Mutating a minibinder against a Streptomyces antibiotic biosynthesis protein

Our target was an antibiotic biosynthesis protein from an unclassified Streptomyces: MRTDGVTADRLGLRLCDDLSFDAWHSVGHRIIDVSESSAWWIGDWIIFGQQCYRTRYRDAIAGTQLDYQTLRNYAWVARKFDIARRRAELTFQHHMEVAALPPVEQDHWLDFAIKFGWSRNELRKQIKAAGESPEGTESQPDPEAYQLRLVLSQDRIRRWRAAARRQNLDLADWIANAVDKAAS

The starting design was a 69-residue minibinder: MDEFERELERIARQTDQSDPYFRRILRAYRRIMRKLRGSPPSERREVLDMFKRFAENLKEEKRREEEEQ

Predicted starting complex, target first:
Amino acid sequence: MRTDGVTADRLGLRLCDDLSFDAWHSVGHRIIDVSESSAWWIGDWIIFGQQCYRTRYRDAIAGTQLDYQTLRNYAWVARKFDIARRRAELTFQHHMEVAALPPVEQDHWLDFAIKFGWSRNELRKQIKAAGESPEGTESQPDPEAYQLRLVLSQDRIRRWRAAARRQNLDLADWIANAVDKAAS
Amino acid sequence: MDEFERELERIARQTDQSDPYFRRILRAYRRIMRKLRGSPPSERREVLDMFKRFAENLKEEKRREEEEQ
Repeated sequence: MRTDGVTADRLGLRLCDDLSFDAWHSVGHRIIDVSESSAWWIGDWIIFGQQCYRTRYRDAIAGTQLDYQTLRNYAWVARKFDIARRRAELTFQHHMEVAALPPVEQDHWLDFAIKFGWSRNELRKQIKAAGESPEGTESQPDPEAYQLRLVLSQDRIRRWRAAARRQNLDLADWIANAVDKAAS
Repeated sequence: MDEFERELERIARQTDQSDPYFRRILRAYRRIMRKLRGSPPSERREVLDMFKRFAENLKEEKRREEEEQ
């Protein structure tokens, strides 16, 4: 299959000046798809080599630019997920976050990440939060370690940071003081 | 608790809660369902359906493990 007006080599991508928007868009998607798939392909390649070649695969791997731990991680994740269980909607890194979990739990977390559009970092946070016991001790309320997350417009954060600097406070302390004052 | 949270708990009671992985996932569903209070009923039903599928998949995985032994 040819991609007219597009030439690629090790060092770059050349696009002709009259390339259509649709052709540009299509090429970009293909490049991104290959880039995002490469960890899976390396993992599958290593698994095949380990099964089919004994020590010879070590020599081939020694010639790559990837370090040993990266290659081990790719193979380990790829082993955890048969191709049918891999989610095209999610990155390799999403799968890595759940790779140590049993298959049913892996599938559950990946389905959540798709449903709610979680990034890999948000997926990690949700798994961690699910492991915490909110009812660990009834008799010992820990009064004070709540985290509060605010989503602020750029204009609002700029104004609040300026106010905090005028009072020689960091932003978090300024917010706490203002809310304490309103609550008194 | 609203009707969706009550249905979540009903399904959980019908499932073996001794499994620590089930309990971890149940905690996640409880938290998400609380966050979805006031959301459209269709979105809340989708989450219940995800939980039901999770519970059924867990039962099937345990059945396969027993057959392999």

Every structure and every verdict on binding here came from computation rather than experiment.

The first trial made Arg27Glu in the binder's second helix, and the variant was predicted to associate about as readily as the reference, meaning the best design so far. Neither version could be placed on the target with confidence, so there were no contacts to interpret. The starting design remained the reference.

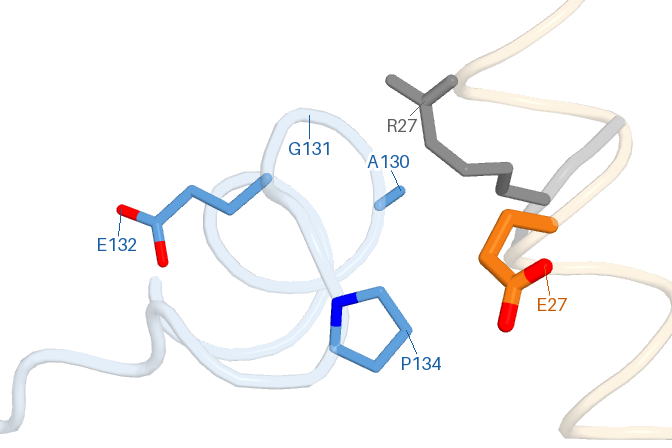
Arg27Glu near target Ala130, Gly131, Glu132 and Pro134, with the old side chain gray, the new one orange and target residues blue. These views use one predicted model apiece and draw its polar contacts as dashes; some don't hold up in repeat predictions, and the text doesn't count them.

Tyr21Thr, also in the second helix, seemed to enhance predicted affinity. The binder now had a credible position on the target, with Thr21 just grazing the target's Pro102 and Glu105. Such faint contacts hardly explained the gain. This variant became the reference.

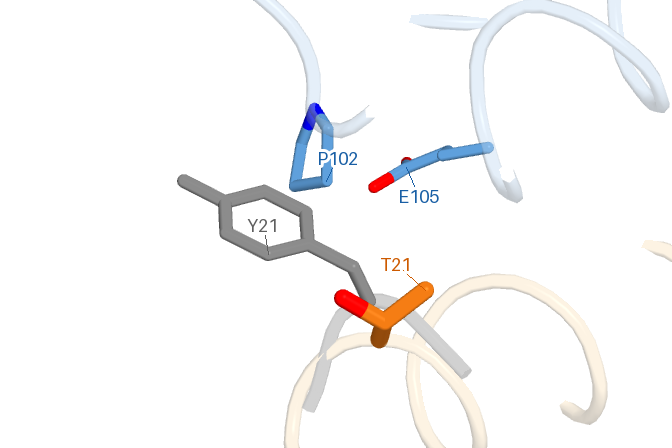
Tyr21Thr beside target Pro102 and Glu105.

With Glu46Phe in its third helix, the binder was expected to underperform the reference by a wide margin. Glu46 had rested against the target's Lys115 and formed a salt bridge with it. With phenylalanine, no reliable binding arrangement emerged, plausibly because a neutral ring could not replace that charge pairing. The mutation was dropped.

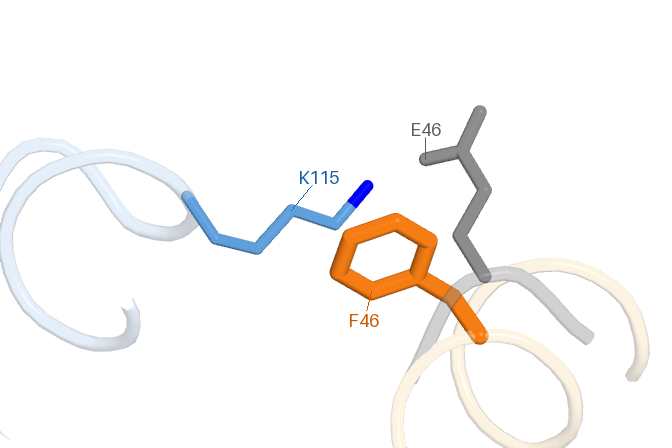
Glu46Phe beside target Lys115.

Next, Ala28Tyr in the second helix was evaluated, and the computed call was neutral. Alanine had sat against the target's Trp109. Tyrosine kept that contact, reached target Phe112 and Ala130, and hydrogen-bonded to Gln126. But binder Arg31 lost target Ala129, and binder Ile32 lost target Phe112 and Phe116, so gains and losses may have cancelled. Alanine stayed.

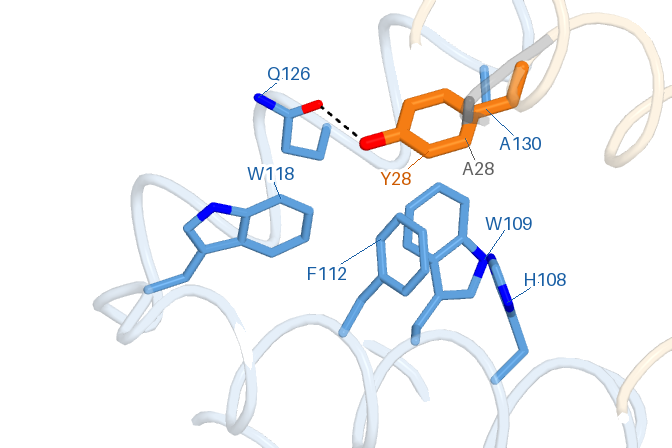
Ala28Tyr among target Trp109, Phe112, Gln126 and Ala130.

Introducing Arg24Pro into the second helix decreased predicted affinity. Arg24 had lain against the target's Glu105 in a salt bridge, and the variant could not be positioned reliably. Proline lacks both the positive charge and the backbone hydrogen that helps hold a helix together, and either loss could have been responsible. Arginine was retained.

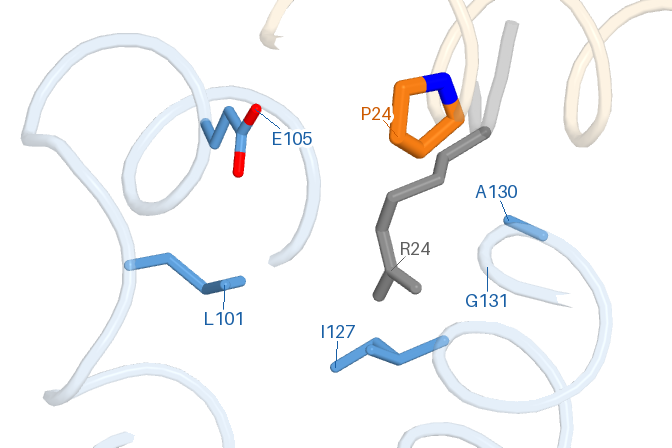
Arg24Pro near target Leu101, Glu105 and Ile127.

The Arg37Lys variant, altered in a binder loop, was predicted to bind about as well as the reference. Neither side chain made lasting contact with the target, and both were positive, so the interface presumably noticed little difference. The mutation was not kept.

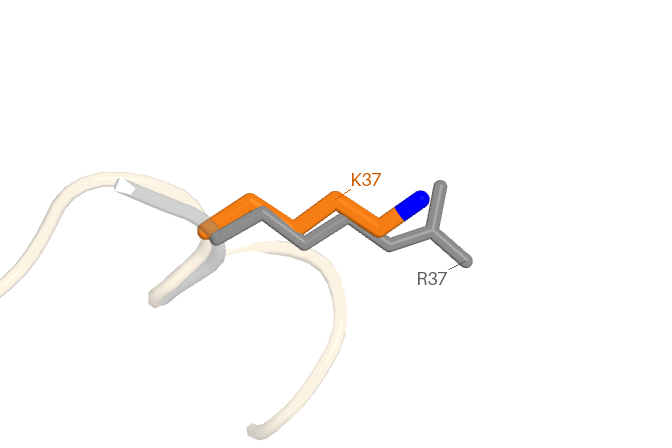
Arg37Lys, with the old binder laid onto the new pose and no target residue close enough to draw.

The next variant carried Glu61Arg in the third helix and was modelled to associate about as readily as the reference. Glutamate had only brushed the target's Val104, whereas arginine settled against it and formed a salt bridge with target Asp107. That attractive pairing brought no clear benefit, perhaps because water competes well for exposed charges. Glutamate stayed.

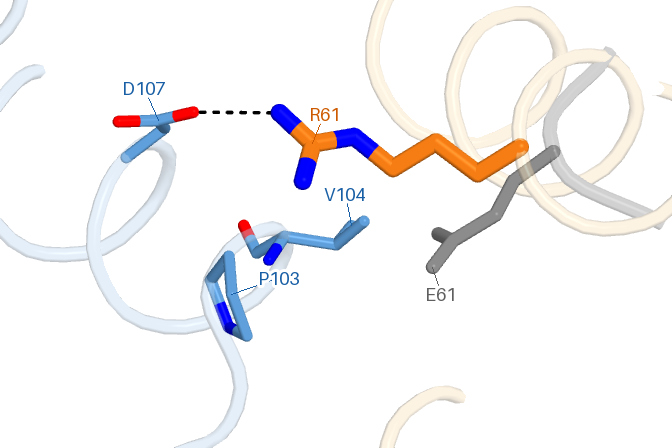
Glu61Arg near target Pro103, Val104 and Asp107.

Arg31Met, in the second helix, seemed to leave predicted affinity intact. Methionine leaned on the target's Ala129 as arginine had, suggesting that this contact needed no charge. Elsewhere, binder Glu46 lost its packing against target Lys115, at no evident cost. The reference was unchanged.

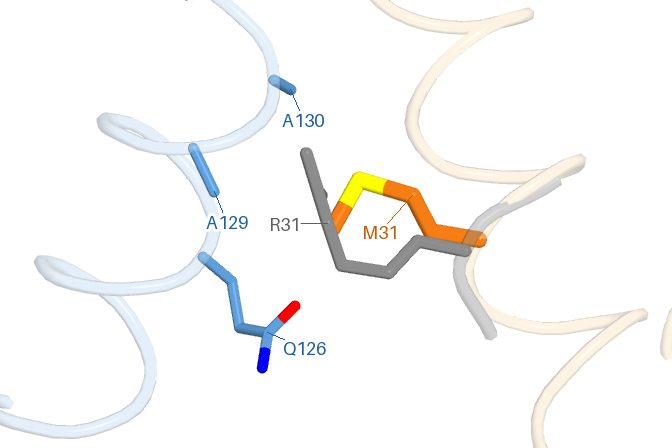
Arg31Met near target Gln126, Ala129 and Ala130.

With Thr21Trp in the second helix, the binder was expected to track the reference closely. Where threonine had skimmed the surface, tryptophan lay against the target's Pro102, Val104 and Glu105, yet the extra contact earned nothing. Since so large a ring was tolerated, bulk alone was unlikely to explain the original tyrosine's poorer showing. Threonine stayed.

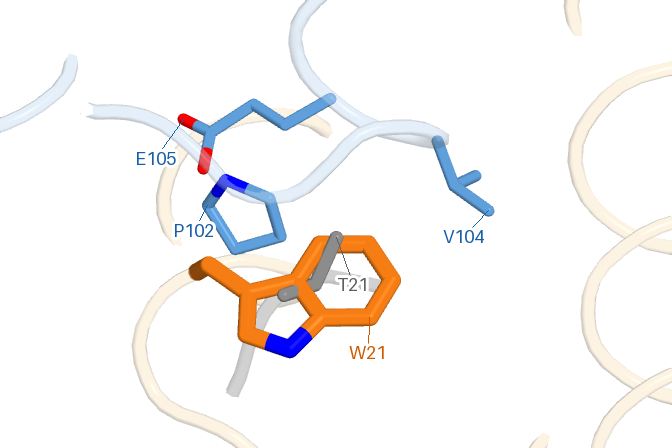
Thr21Trp beside target Pro102, Val104 and Glu105.

When Tyr29Lys was evaluated, again in the second helix, the prediction was unfavorable. Tyrosine had hydrogen-bonded to the target's His108 and nestled against both His108 and Phe112. The lysine variant had no dependable placement and was discarded. A flexible, charged chain was probably a poor substitute for a ring among those aromatic neighbors.

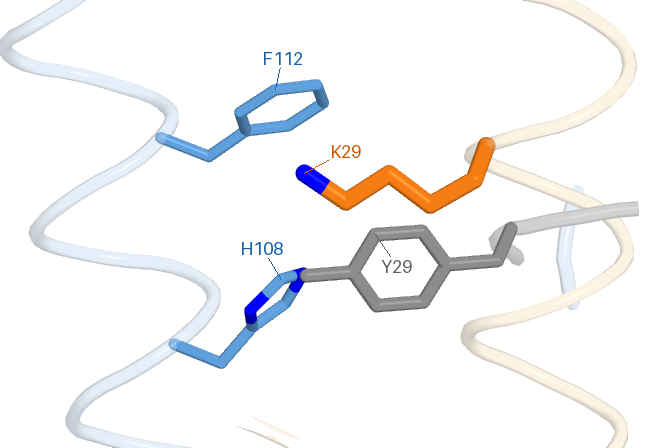
Tyr29Lys beside target His108 and Phe112.

Introducing Leu36Ile at the end of the second helix left computed affinity essentially unchanged. Leucine had pressed against the target's Phe116, which isoleucine scarcely reached, and binder Glu46 again lost its packing against target Lys115. This spot apparently tolerated a looser hydrophobic fit. Leucine was retained.

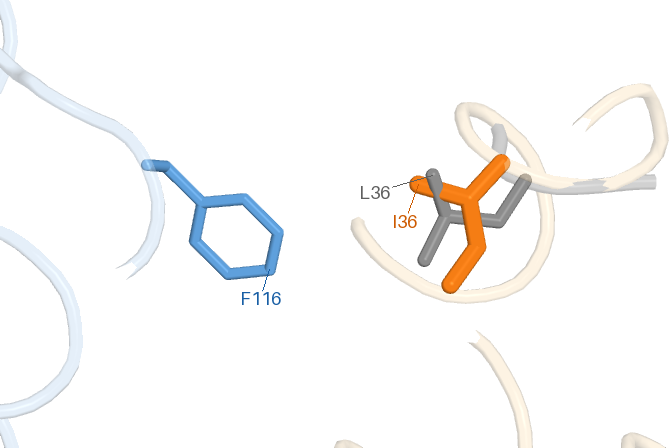
Leu36Ile beside target Phe116.

The Glu5Ser variant, changed in the first helix, was expected to bind about as avidly as the reference. Neither residue held a steady contact with the target, which probably explained why removing the charge mattered so little. The mutation was set aside.

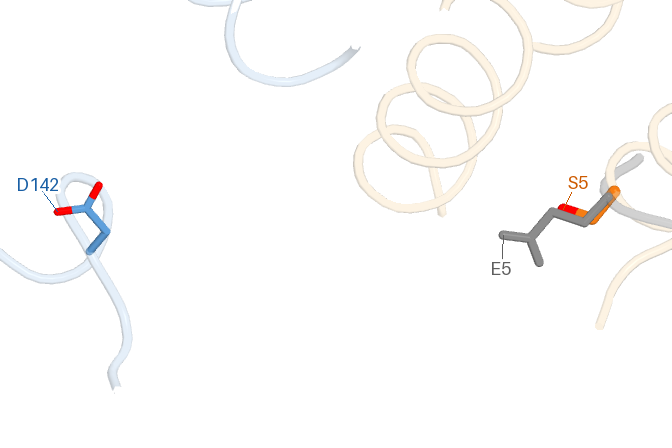
Glu5Ser with target Asp142.

Back in the second helix, the Arg31Asn variant was predicted to associate about as readily as the reference. The shorter asparagine gave up arginine's contact with the target's Ala129, and binder Glu46 stopped packing against target Lys115. Together with the methionine trial, this suggested that position 31 contributed little. Arginine stayed.

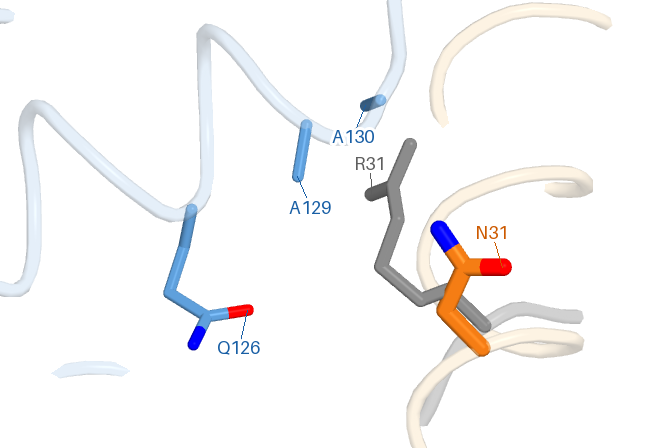
Arg31Asn near target Gln126, Ala129 and Ala130.

Ile25Met, in the second helix, appeared to enhance predicted affinity greatly. Both side chains lay against the target's Glu105 and Trp109. The contacts changed elsewhere, as binder Val47 took over from Glu46 and Met50 in packing against target Lys115. Unbranched, flexible methionine may have let the helices seat better, although the contacts alone did not explain so large a gain. This variant became the reference.

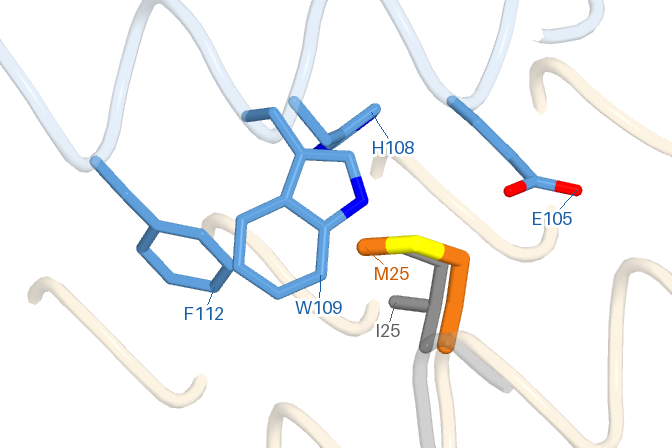
Ile25Met among target Glu105, His108, Trp109 and Phe112.

With Asn57Glu in the third helix, the binder was expected to outbind the reference. Asparagine had made only glancing contact with the target's His108. Glutamate hydrogen-bonded to that histidine and rested against target Val104. Its extra carbon plausibly supplied the reach, and its carboxylate a good hydrogen-bond acceptor. The mutation was kept.

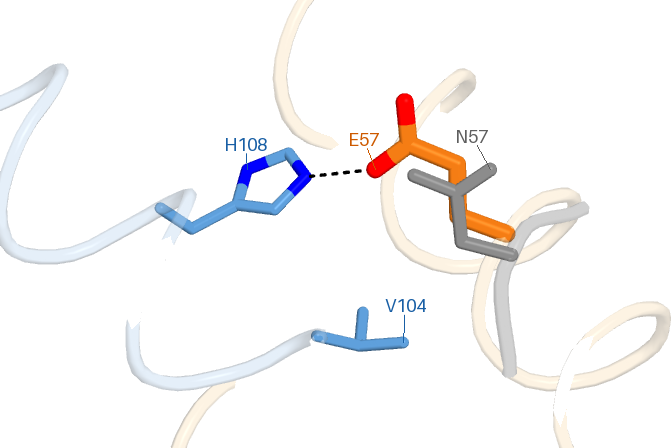
Asn57Glu beside target Val104 and His108.

The best design overall thus combined Tyr21Thr, Ile25Met and Asn57Glu. It had a confidently modelled interface and was predicted to bind far better than the starting design.

Its sequence was: MDEFERELERIARQTDQSDPTFRRMLRAYRRIMRKLRGSPPSERREVLDMFKRFAEELKEEKRREEEEQ

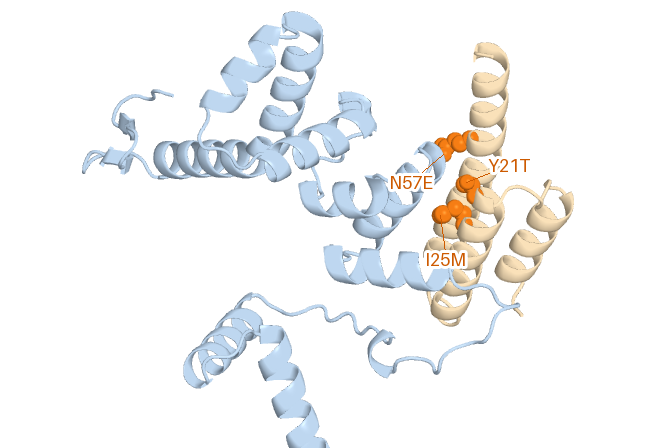
The final complex, with the target pale blue, the binder pale orange and the side chains from Tyr21Thr, Ile25Met and Asn57Glu as orange spheres.

So what did this target want from a binder? The predictions favored a largely hydrophobic face on the second helix, with binder Met25 and Ala28 against target Trp109, Tyr29 and Ile32 against target Phe112, and Ile32 and Leu36 against target Phe116. Flexible methionine was much preferred to isoleucine at 25, and threonine or tryptophan to tyrosine at 21. From the third helix, Val47 met target Lys115, Met50 met Asp111 and Phe112, and Phe54 met Val104 and His108, although no trial tested those three binder positions.

Around that core, the predictions favored matched polar partners: a positive Arg24 for target Glu105, a negative Glu46 for target Lys115, and hydrogen bonds from Tyr29 and Glu57 to target His108. Glu46 kept its salt bridge in the best design despite losing its packing, suggesting that charge was what counted there.

The mutations to avoid, by these predictions, were proline at 24, lysine in place of the ring at 29 and, above all, phenylalanine in place of the acid at 46. Simply adding contacts with larger side chains at 21, 28 or 61 offered no predicted advantage over the reference, and neither did the mutations at 5 and 37, which lacked steady contact with the target.